Researcher: The target is 3-phospho-D-glycerate guanylyltransferase from Sphingomonadaceae.

Target sequence: MIWTAIVPIKRGMNRKSRLAEHLSQDERQRLSDHLAVRVLDRLVRSPSVGRVLVLSETAHDDPAYGWLADKGRGLNAELADARAVIAAPVIIIHGDLPLIESDDIAALIAAAGTDGVAIAPDRHDDGTNALALASAAPFAFAFGEGSCARHRAAAGSTGAIVRRPGLAHDIDTPDDLAAARAVGFAWPAS

Starting minibinder: MINFKNLSEDEMGEIVRKIMKKAAKILEKFAKENGLSEEEGAILRFEFAKYLYKIIEERQKEQ

A model of the two together, with the target as the first chain:
């Protein structure tokens, strides 16, 4: 099976705003760009991924990736619209995973199997950092606070939880940055 | 001449992205001139980037 990955990427001055007491706006922008580049690079290097679409307000400037326009309706509405025209199998994966490796993507795909759903929670088991949908079966996207539980409910008996450092760590708060650094994230190198 | 043995992950990505900025213009022109769909063109560019990574990774392993 050859997978399409959708990577939501927010742009603008409010990126990583919870880090503002620790990083300047310019540093937050560079961090956000570094994280997104890593996630995208690991998707390109994943053998089972045949297409990457960046979901963003403005087109992504790397020609290796396609673009899905984010029309400002909220992530879940944008994903529902994308799912209507993008064939299964599909991965949704956030662009802020500092420790992601291609083997993590392979593990997520394997857990979804041929007709199931794989869910990668954040390190608090609260949000969802990645979601793999192997089939065209209807699925209610519910990203946001508490989404791990909502996505598990939506997946039902076909849902599998995937726990790997590369999927569990995301960067939104100073504690997230500290936790990622504790297990090997090196940025900036200065 | 690239020293594949000493490339960091970030340096490898930069090389691939620089090549893709040039190669994609040629691939996009080919796609438009020959009536490839938007999806076909996107797959072509993506597969090109994947293969560049594969070549670089194979050269690193030969060390």
């Amino acid at each position: 099976m050859i997978w399409t990955a959708i990577v939501p990427i927010k742009r603008g001055m409010n990126r990583k705003s919870r880090l503002a007491e620790h990083l300047s706006q310019d540093e937050r922008q560079r961090l956000s760009d570094h994280l997104a580049v890593r996630v995208l690079d690991r998707l390109v290097r994943s053998p089972s991924v045949g297409r990457v679409l960046v979901l963003s307000e403005t087109a992504h400037d790397d020609p290796a990736y396609g673009w899905l326009a984010d029309k400002g309706r909220g992530l879940n509405a944008e994903l529902a619209d994308a799912r209507a025209v993008i064939a299964a199998p599909v991965i949704i994966i956030h662009g802020d995973l500092p420790l992601i490796e291609s083997d993590d993507i392979a593990a997520l795909i394997a857990a979804a199997g041929t007709d199931g759903v794989a869910i990668a929670p954040d390190r608090h088991d609260d949000g969802t950092n990645a979601l793999a949908l192997a089939s065209a079966a209807p699925f209610a996207f519910a990203f946001g606070e508490g989404s791990c539980a909502r996505h598990r409910a939506a997946a039902g008996s076909t849902g599998a939880i995937v726990r790997r450092p590369g999927l569990a760590h995301d960067i939104d708060t100073p504690d997230d940055l500290a936790a990622a650094r504790a297990v090997g994230f090196a940025w900036p190198a200065s | 001449m690239i020293n594949f043995k000493n490339l960091s992950e970030d340096e490898m990505g930069e090389i691939v992205r620089k090549i893709m900025k040039k190669a994609a213009k040629i691939l996009e022109k080919f796609a438009k001139e020959n009536g490839l769909s938007e999806e076909e063109g996107a797959i072509l560019r993506f597969e090109f980037a994947k293969y560049l990574y594969k070549i670089i990774e194979e050269r690193q392993k030969e060390q």

Modeller: Every structure and binding outcome here comes from computation, with nothing measured.

Researcher: Ala42, in the binder's second helix, only grazes the target's Ala64. Does A42I reduce predicted binding?

Modeller: No, it increases it. Ile42 rests against the target's Leu53 and Gly66, so the larger hydrophobic side chain probably fills space over these strand residues that alanine leaves empty. This variant becomes the template.

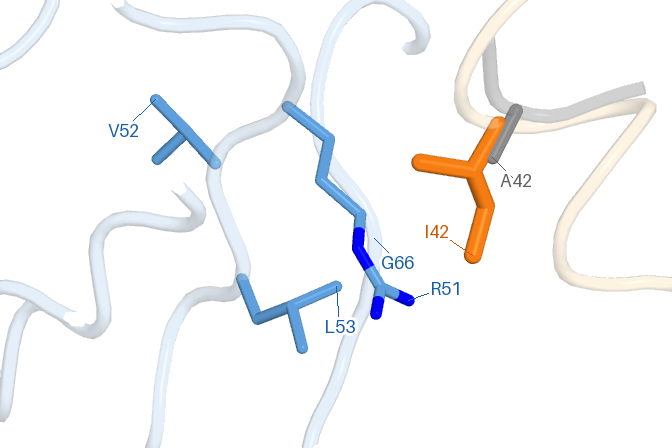
A42I near target Arg51, Val52, Leu53 and Gly66, with the old side chain gray, the new one orange and target residues blue. Each close-up shows one of several predicted models, with close polar atoms joined by dashes; the discussion ignores those that don't recur across predictions.

Researcher: Glu39, in the same helix, lies against the target's Arg51 and forms a salt bridge with it. Can E39H be regarded as beneficial?

Modeller: No, it is predicted to be highly detrimental. His39 still touches Arg51, with a hydrogen bond instead of the salt bridge, while binder Ile43 loses contact with that arginine. The ring may fit poorly here, though the contacts hardly explain so large a drop.

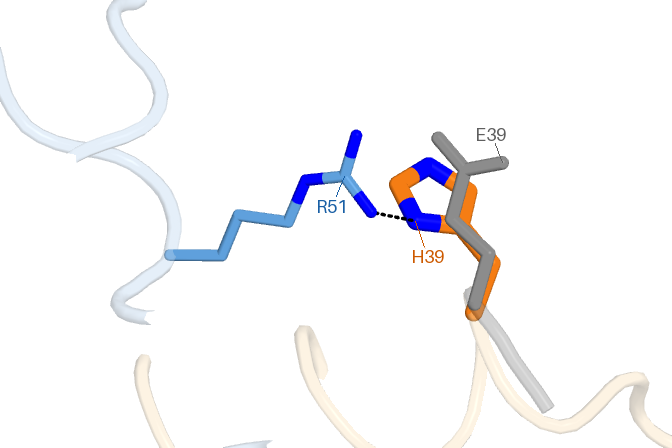
E39H beside target Arg51.

Researcher: The binder's Glu47, also in the second helix, just brushes target Gly50. Is E47F better, worse or the same as the template?

Modeller: About the same, by prediction. Phe47 settles against Gly50, but binder Lys50 stops packing against target Val44. The gain and loss may cancel, and the template keeps Glu47.

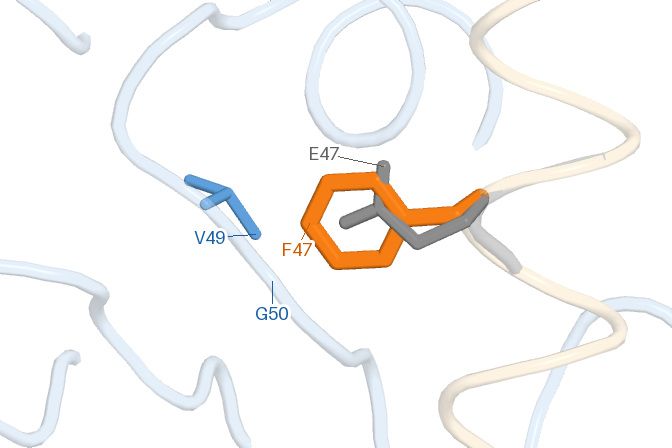
E47F with target Val49 and Gly50.

Researcher: In the binder's first helix, Glu28 makes only glancing contact with target Pro63. Would ordering E28Y give me a better binder?

Modeller: Yes, a better one in the predictions. Tyr28 lies against Pro63, in a target loop. Aromatic rings pair well with proline rings, which probably explains the gain. The template now carries A42I+E28Y.

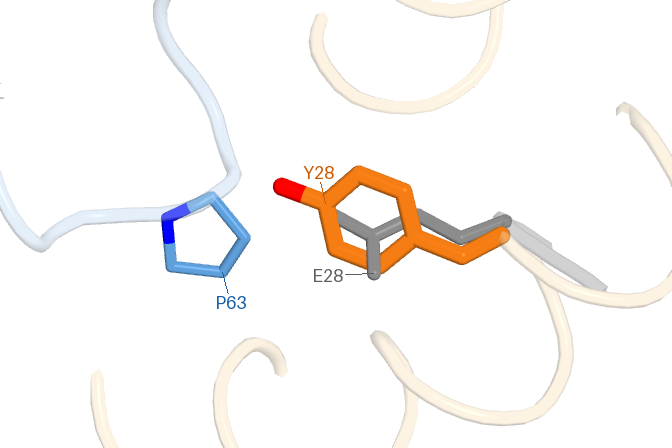
E28Y next to target Pro63.

Researcher: Phe46, in the binder's second helix, nestles among target Val44, Val49, Gly50, Arg51, Val52 and Tyr65. True or false: F46H weakens the binder.

Modeller: True, modelled binding weakens. His46 gains a hydrogen bond to the Val49 backbone but loses Val52 and Tyr65, and binder Met20 leaves target Ala64. A smaller, polar ring seems to fill this largely hydrophobic pocket less well. Phe46 stays.

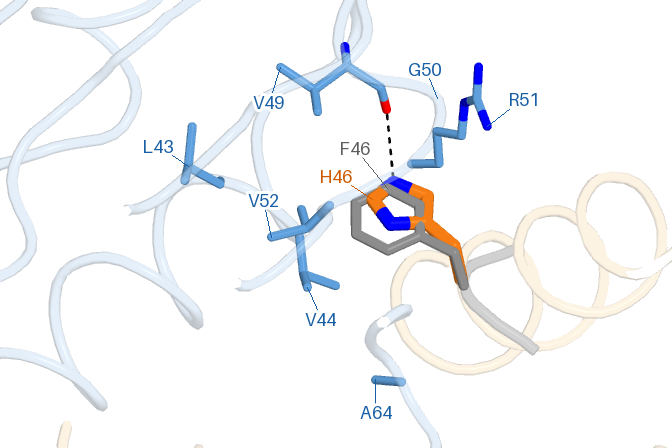
F46H amid target Leu43, Val44, Val49, Gly50, Arg51, Val52 and Ala64.

Researcher: Further along that helix, Tyr53 covers the target's helical Asp41, Val44 and Arg45, and hydrogen bonds to Asp41. Does Y53F reduce binding?

Modeller: No, predicted binding holds. Phe53 covers the same residues without the hydrogen bond, suggesting that the ring matters more than the hydroxyl. With nothing gained, the template retains tyrosine.

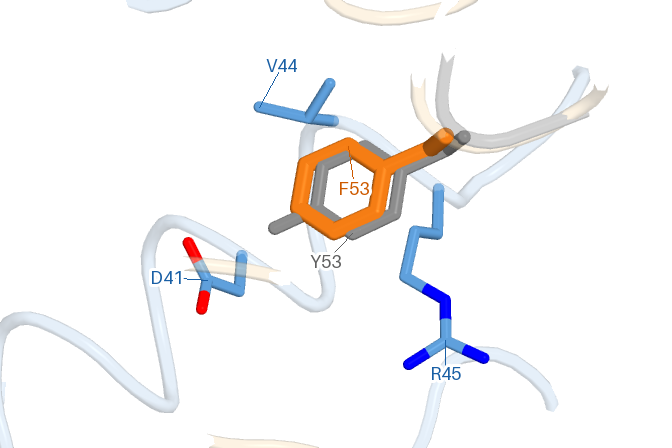
Y53F against target Asp41, Val44 and Arg45.

Researcher: Arg17, in the binder's first helix, forms a salt bridge with target Asp41. Can R17I be regarded as beneficial?

Modeller: No, the predictions make it very detrimental. Ile17 touches target Asp62 instead, and binder Tyr53 also loses its hydrogen bond to Asp41. Binder Glu9 trades target Arg45 for Arg38 and Arg42, and binder Asp10 hydrogen bonds to target His34. These new links apparently cannot make up for leaving Asp41 without its positive partner.

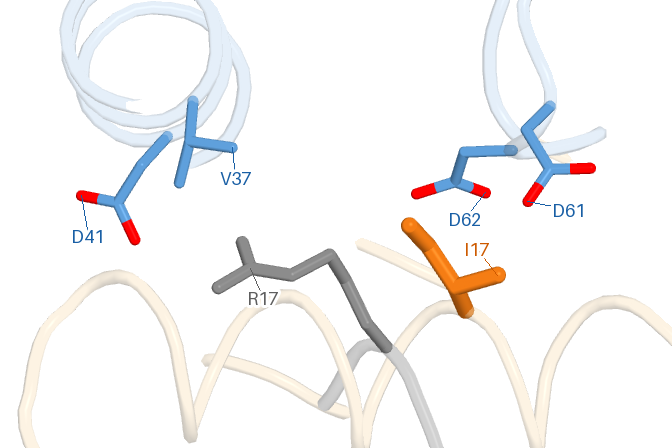
R17I with target Val37, Asp41, Asp61 and Asp62.

Researcher: In the current template, Ile42 contacts target Arg51, Leu53 and Gly66. Is I42Y better, worse or the same?

Modeller: Much worse, as computed. Tyr42 touches Arg51, Tyr65 and Gly66 and hydrogen bonds to the backbones of Val52 and Ala64, but gives up Leu53. Binder Glu39 and Ile43 stop packing against Arg51, and binder Met20 moves from Ala64 to Pro63. Tyrosine is probably too large for the space isoleucine fills, so its extra bonds come at its neighbours' expense.

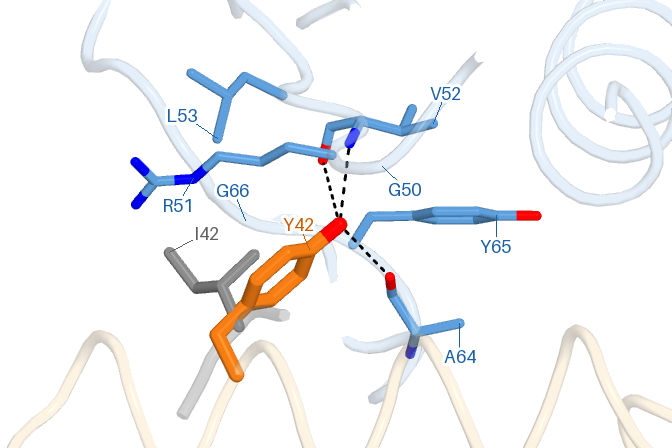
I42Y among target Arg51, Val52, Leu53, Ala64, Tyr65 and Gly66.

Researcher: Back to binder Arg17 and its salt bridge to target Asp41. Would ordering R17M give me a better binder?

Modeller: No, a far worse one is expected. Met17 also ends up against target Asp62. Binder Glu9, Met20 and Lys21 gain contacts with target Arg42, Pro63 and Asp61 respectively, without rescuing it. Methionine is long and flexible like arginine, so the missing charge is the likely cause with both replacements. Arg17 remains.

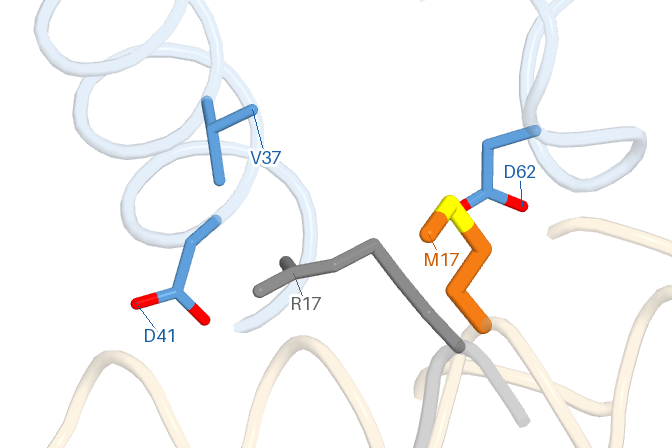
R17M near target Val37, Asp41 and Asp62.

Researcher: Asn3, in a loop at the binder's start, has no lasting contact with the target. True or false: N3D makes the binder weaker.

Modeller: False; predicted binding barely shifts. Asp3 likewise stays clear of the target, so its charge presumably has nothing to act on. The template is unchanged.

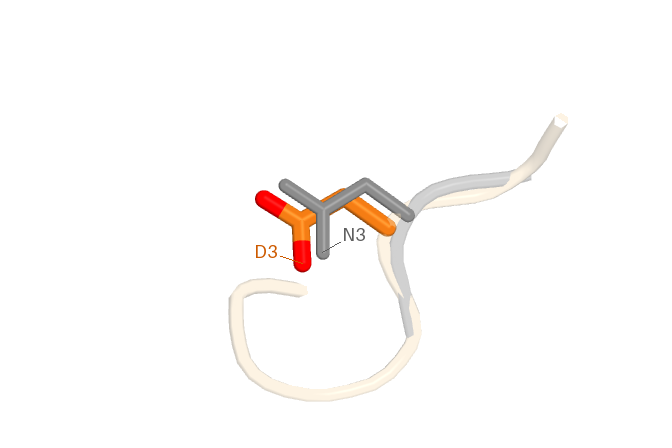
N3D, with no target residue near enough to draw.

Researcher: Binder Glu47 still sits at the fringe of target Gly50. Does E47K reduce binding?

Modeller: No, modelled binding holds, and the replacement is not kept. Lys47 finds no consistent partner on the target. Since acidic, basic and aromatic residues all fare alike, this position seems to contribute little.

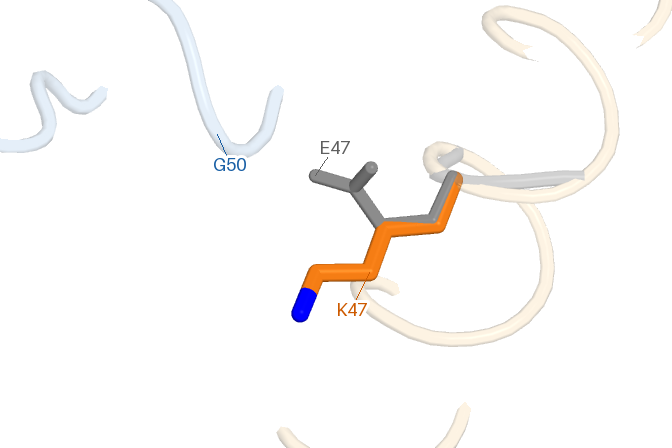
E47K near target Gly50.

Researcher: The binder's own Arg45, in its second helix, leans on target Pro63 and hydrogen bonds to its backbone. Can R45E be regarded as beneficial?

Modeller: No, it is severely detrimental in the predictions. Glu45 still touches Pro63, but a carboxylate cannot donate a hydrogen bond to the backbone carbonyl. Binder Met20, Tyr28 and Ile42 also lose target Ala64, Pro63 and Arg51 respectively. The arginine probably holds the binder against this loop, and nearby target Asp62 may also disfavor a negative charge.

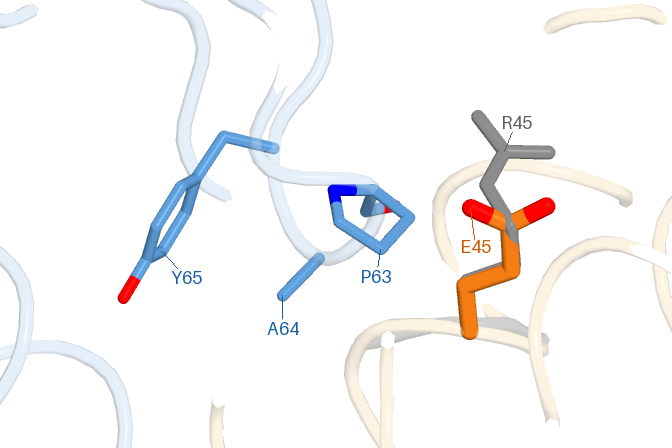
R45E by target Pro63, Ala64 and Tyr65.

Researcher: Asp10, in the binder's first helix, only skims target His34. Is D10E better, worse or the same as the template?

Modeller: Essentially the same, as modelled. Glu10 keeps the charge and also only skims His34, so the extra length appears to add nothing. The template keeps Asp10.

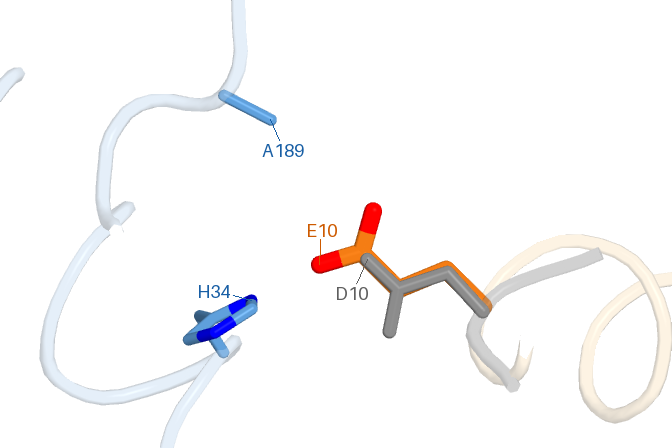
D10E with target His34 and Ala189.

Researcher: Binder Glu39 still has its packing and salt bridge with target Arg51. Would ordering E39S give me a better binder?

Modeller: No, the prediction is an equivalent binder, so Glu39 stays. Ser39 simply hydrogen bonds to Arg51, which makes the salt bridge look dispensable. Histidine also offers a hydrogen bond yet fares far worse, so its size or shape is a likelier problem than the lost charge.

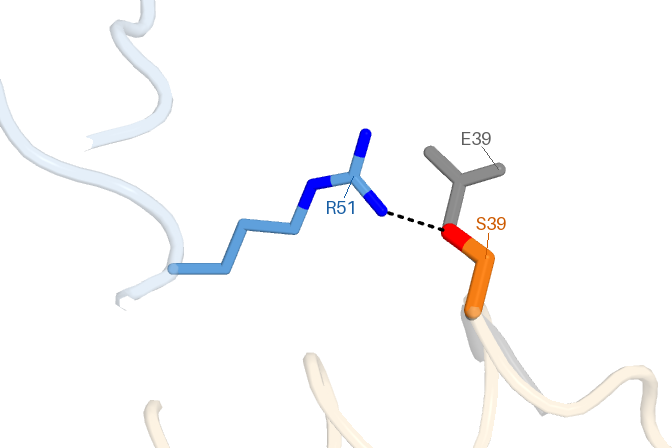
E39S facing target Arg51.

Researcher: Take that same glutamate, paired with target Arg51. True or false: E39R makes the binder weaker.

Modeller: True, it is predicted to become much weaker. The binder shifts on the target, and Arg39 has no stable contact. Binder Met20 loses target Ala64, and binder Ile42 loses Arg51. A long, positive side chain facing another arginine probably brings both repulsion and crowding.

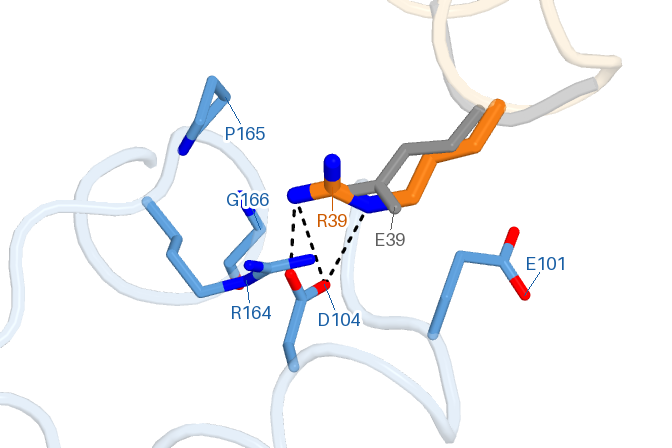
E39R, with the old binder laid onto the new pose, near target Glu101, Asp104, Arg164, Pro165 and Gly166.

Researcher: Binder Phe46 occupies the pocket running from target Val44 to Val52 and Tyr65. Does F46L reduce binding?

Modeller: Yes, it sharply reduces computed binding. Leu46 keeps Val44, Gly50, Arg51 and Val52 but misses Val49 and Tyr65. Binder Met20, Ile43 and Tyr53 also lose packing with target Ala64, Arg51 and Asp41 respectively. Hydrophobicity alone seems insufficient: leucine and histidine both fail to reach Tyr65, suggesting that the pocket needs phenylalanine's broad ring.

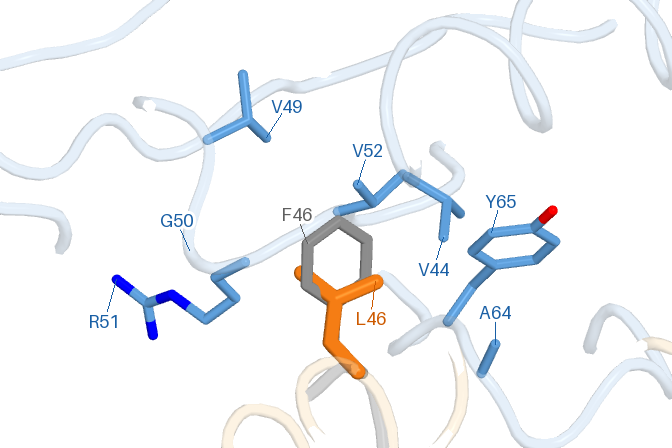
F46L among target Val44, Val49, Gly50, Arg51, Val52, Ala64 and Tyr65.

Researcher: At binder Glu39, which touches and ion-pairs with target Arg51, can E39Y be regarded as beneficial?

Modeller: No, it is predicted to be detrimental, though less so than histidine or arginine. Tyr39 rests against Arg51 without a salt bridge or hydrogen bond. Given that serine is tolerated, a bulky ring with no polar link is probably a poor fit here.

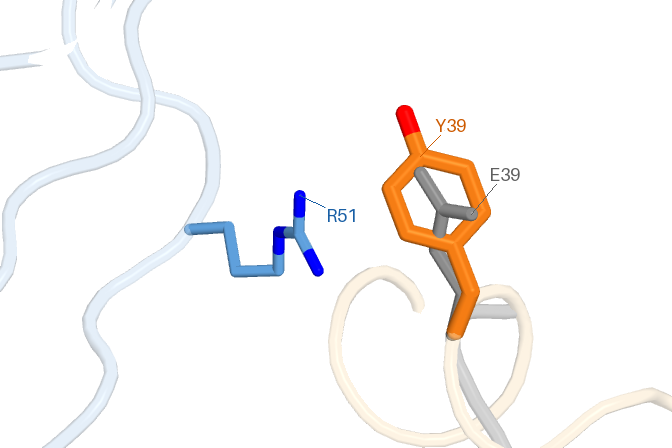
E39Y alongside target Arg51.

Researcher: Which design comes out best overall?

Modeller: The template with A42I+E28Y. It is predicted to bind far better than the starting design, with a confidently modelled interface.

Its sequence is: MINFKNLSEDEMGEIVRKIMKKAAKILYKFAKENGLSEEEGIILRFEFAKYLYKIIEERQKEQ

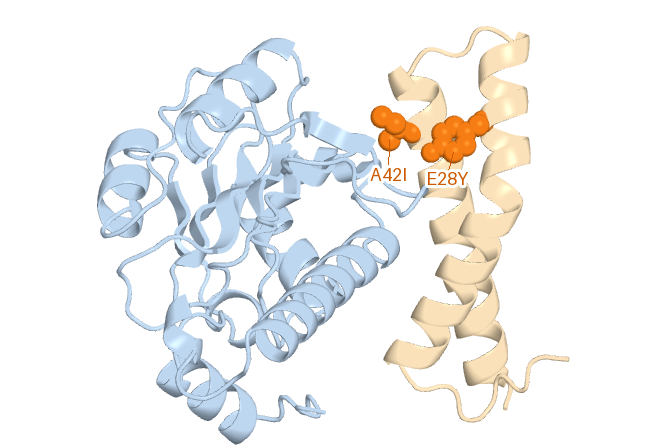
The whole final complex, with the target pale blue, the binder pale orange and the A42I+E28Y side chains as orange spheres.

Researcher: What does this target want from a binder?

Modeller: The predictions favor closely fitted hydrophobic side chains supported by polar anchors. On the binder, they favor phenylalanine at 46 to fill the pocket, medium-sized isoleucine at 42 over target Leu53 and Gly66, tyrosine at 28 against target Pro63, and either tyrosine or phenylalanine at 53 over the target helix. They also favor arginine at 17 for target Asp41 and at 45 for the Pro63 backbone. Position 39, facing target Arg51, accepts glutamate or a small hydrogen-bonding serine.

Binder Glu9 and Glu57 pair with target Arg45, Lys50 bonds to the target backbone, Met20 and Ala24 meet the Pro63 loop, and Ile43 touches Arg51, but no variant replaces these, so their importance is uncertain. Binder positions 3, 10 and 47 tolerate the replacements tried.

The predictions argue against uncharged hydrophobic residues at 17, a negative charge at 45, smaller side chains at 46, a large ring at 42, and rings or a positive charge at 39. New contacts alone are a poor guide, particularly when neighbouring residues lose theirs.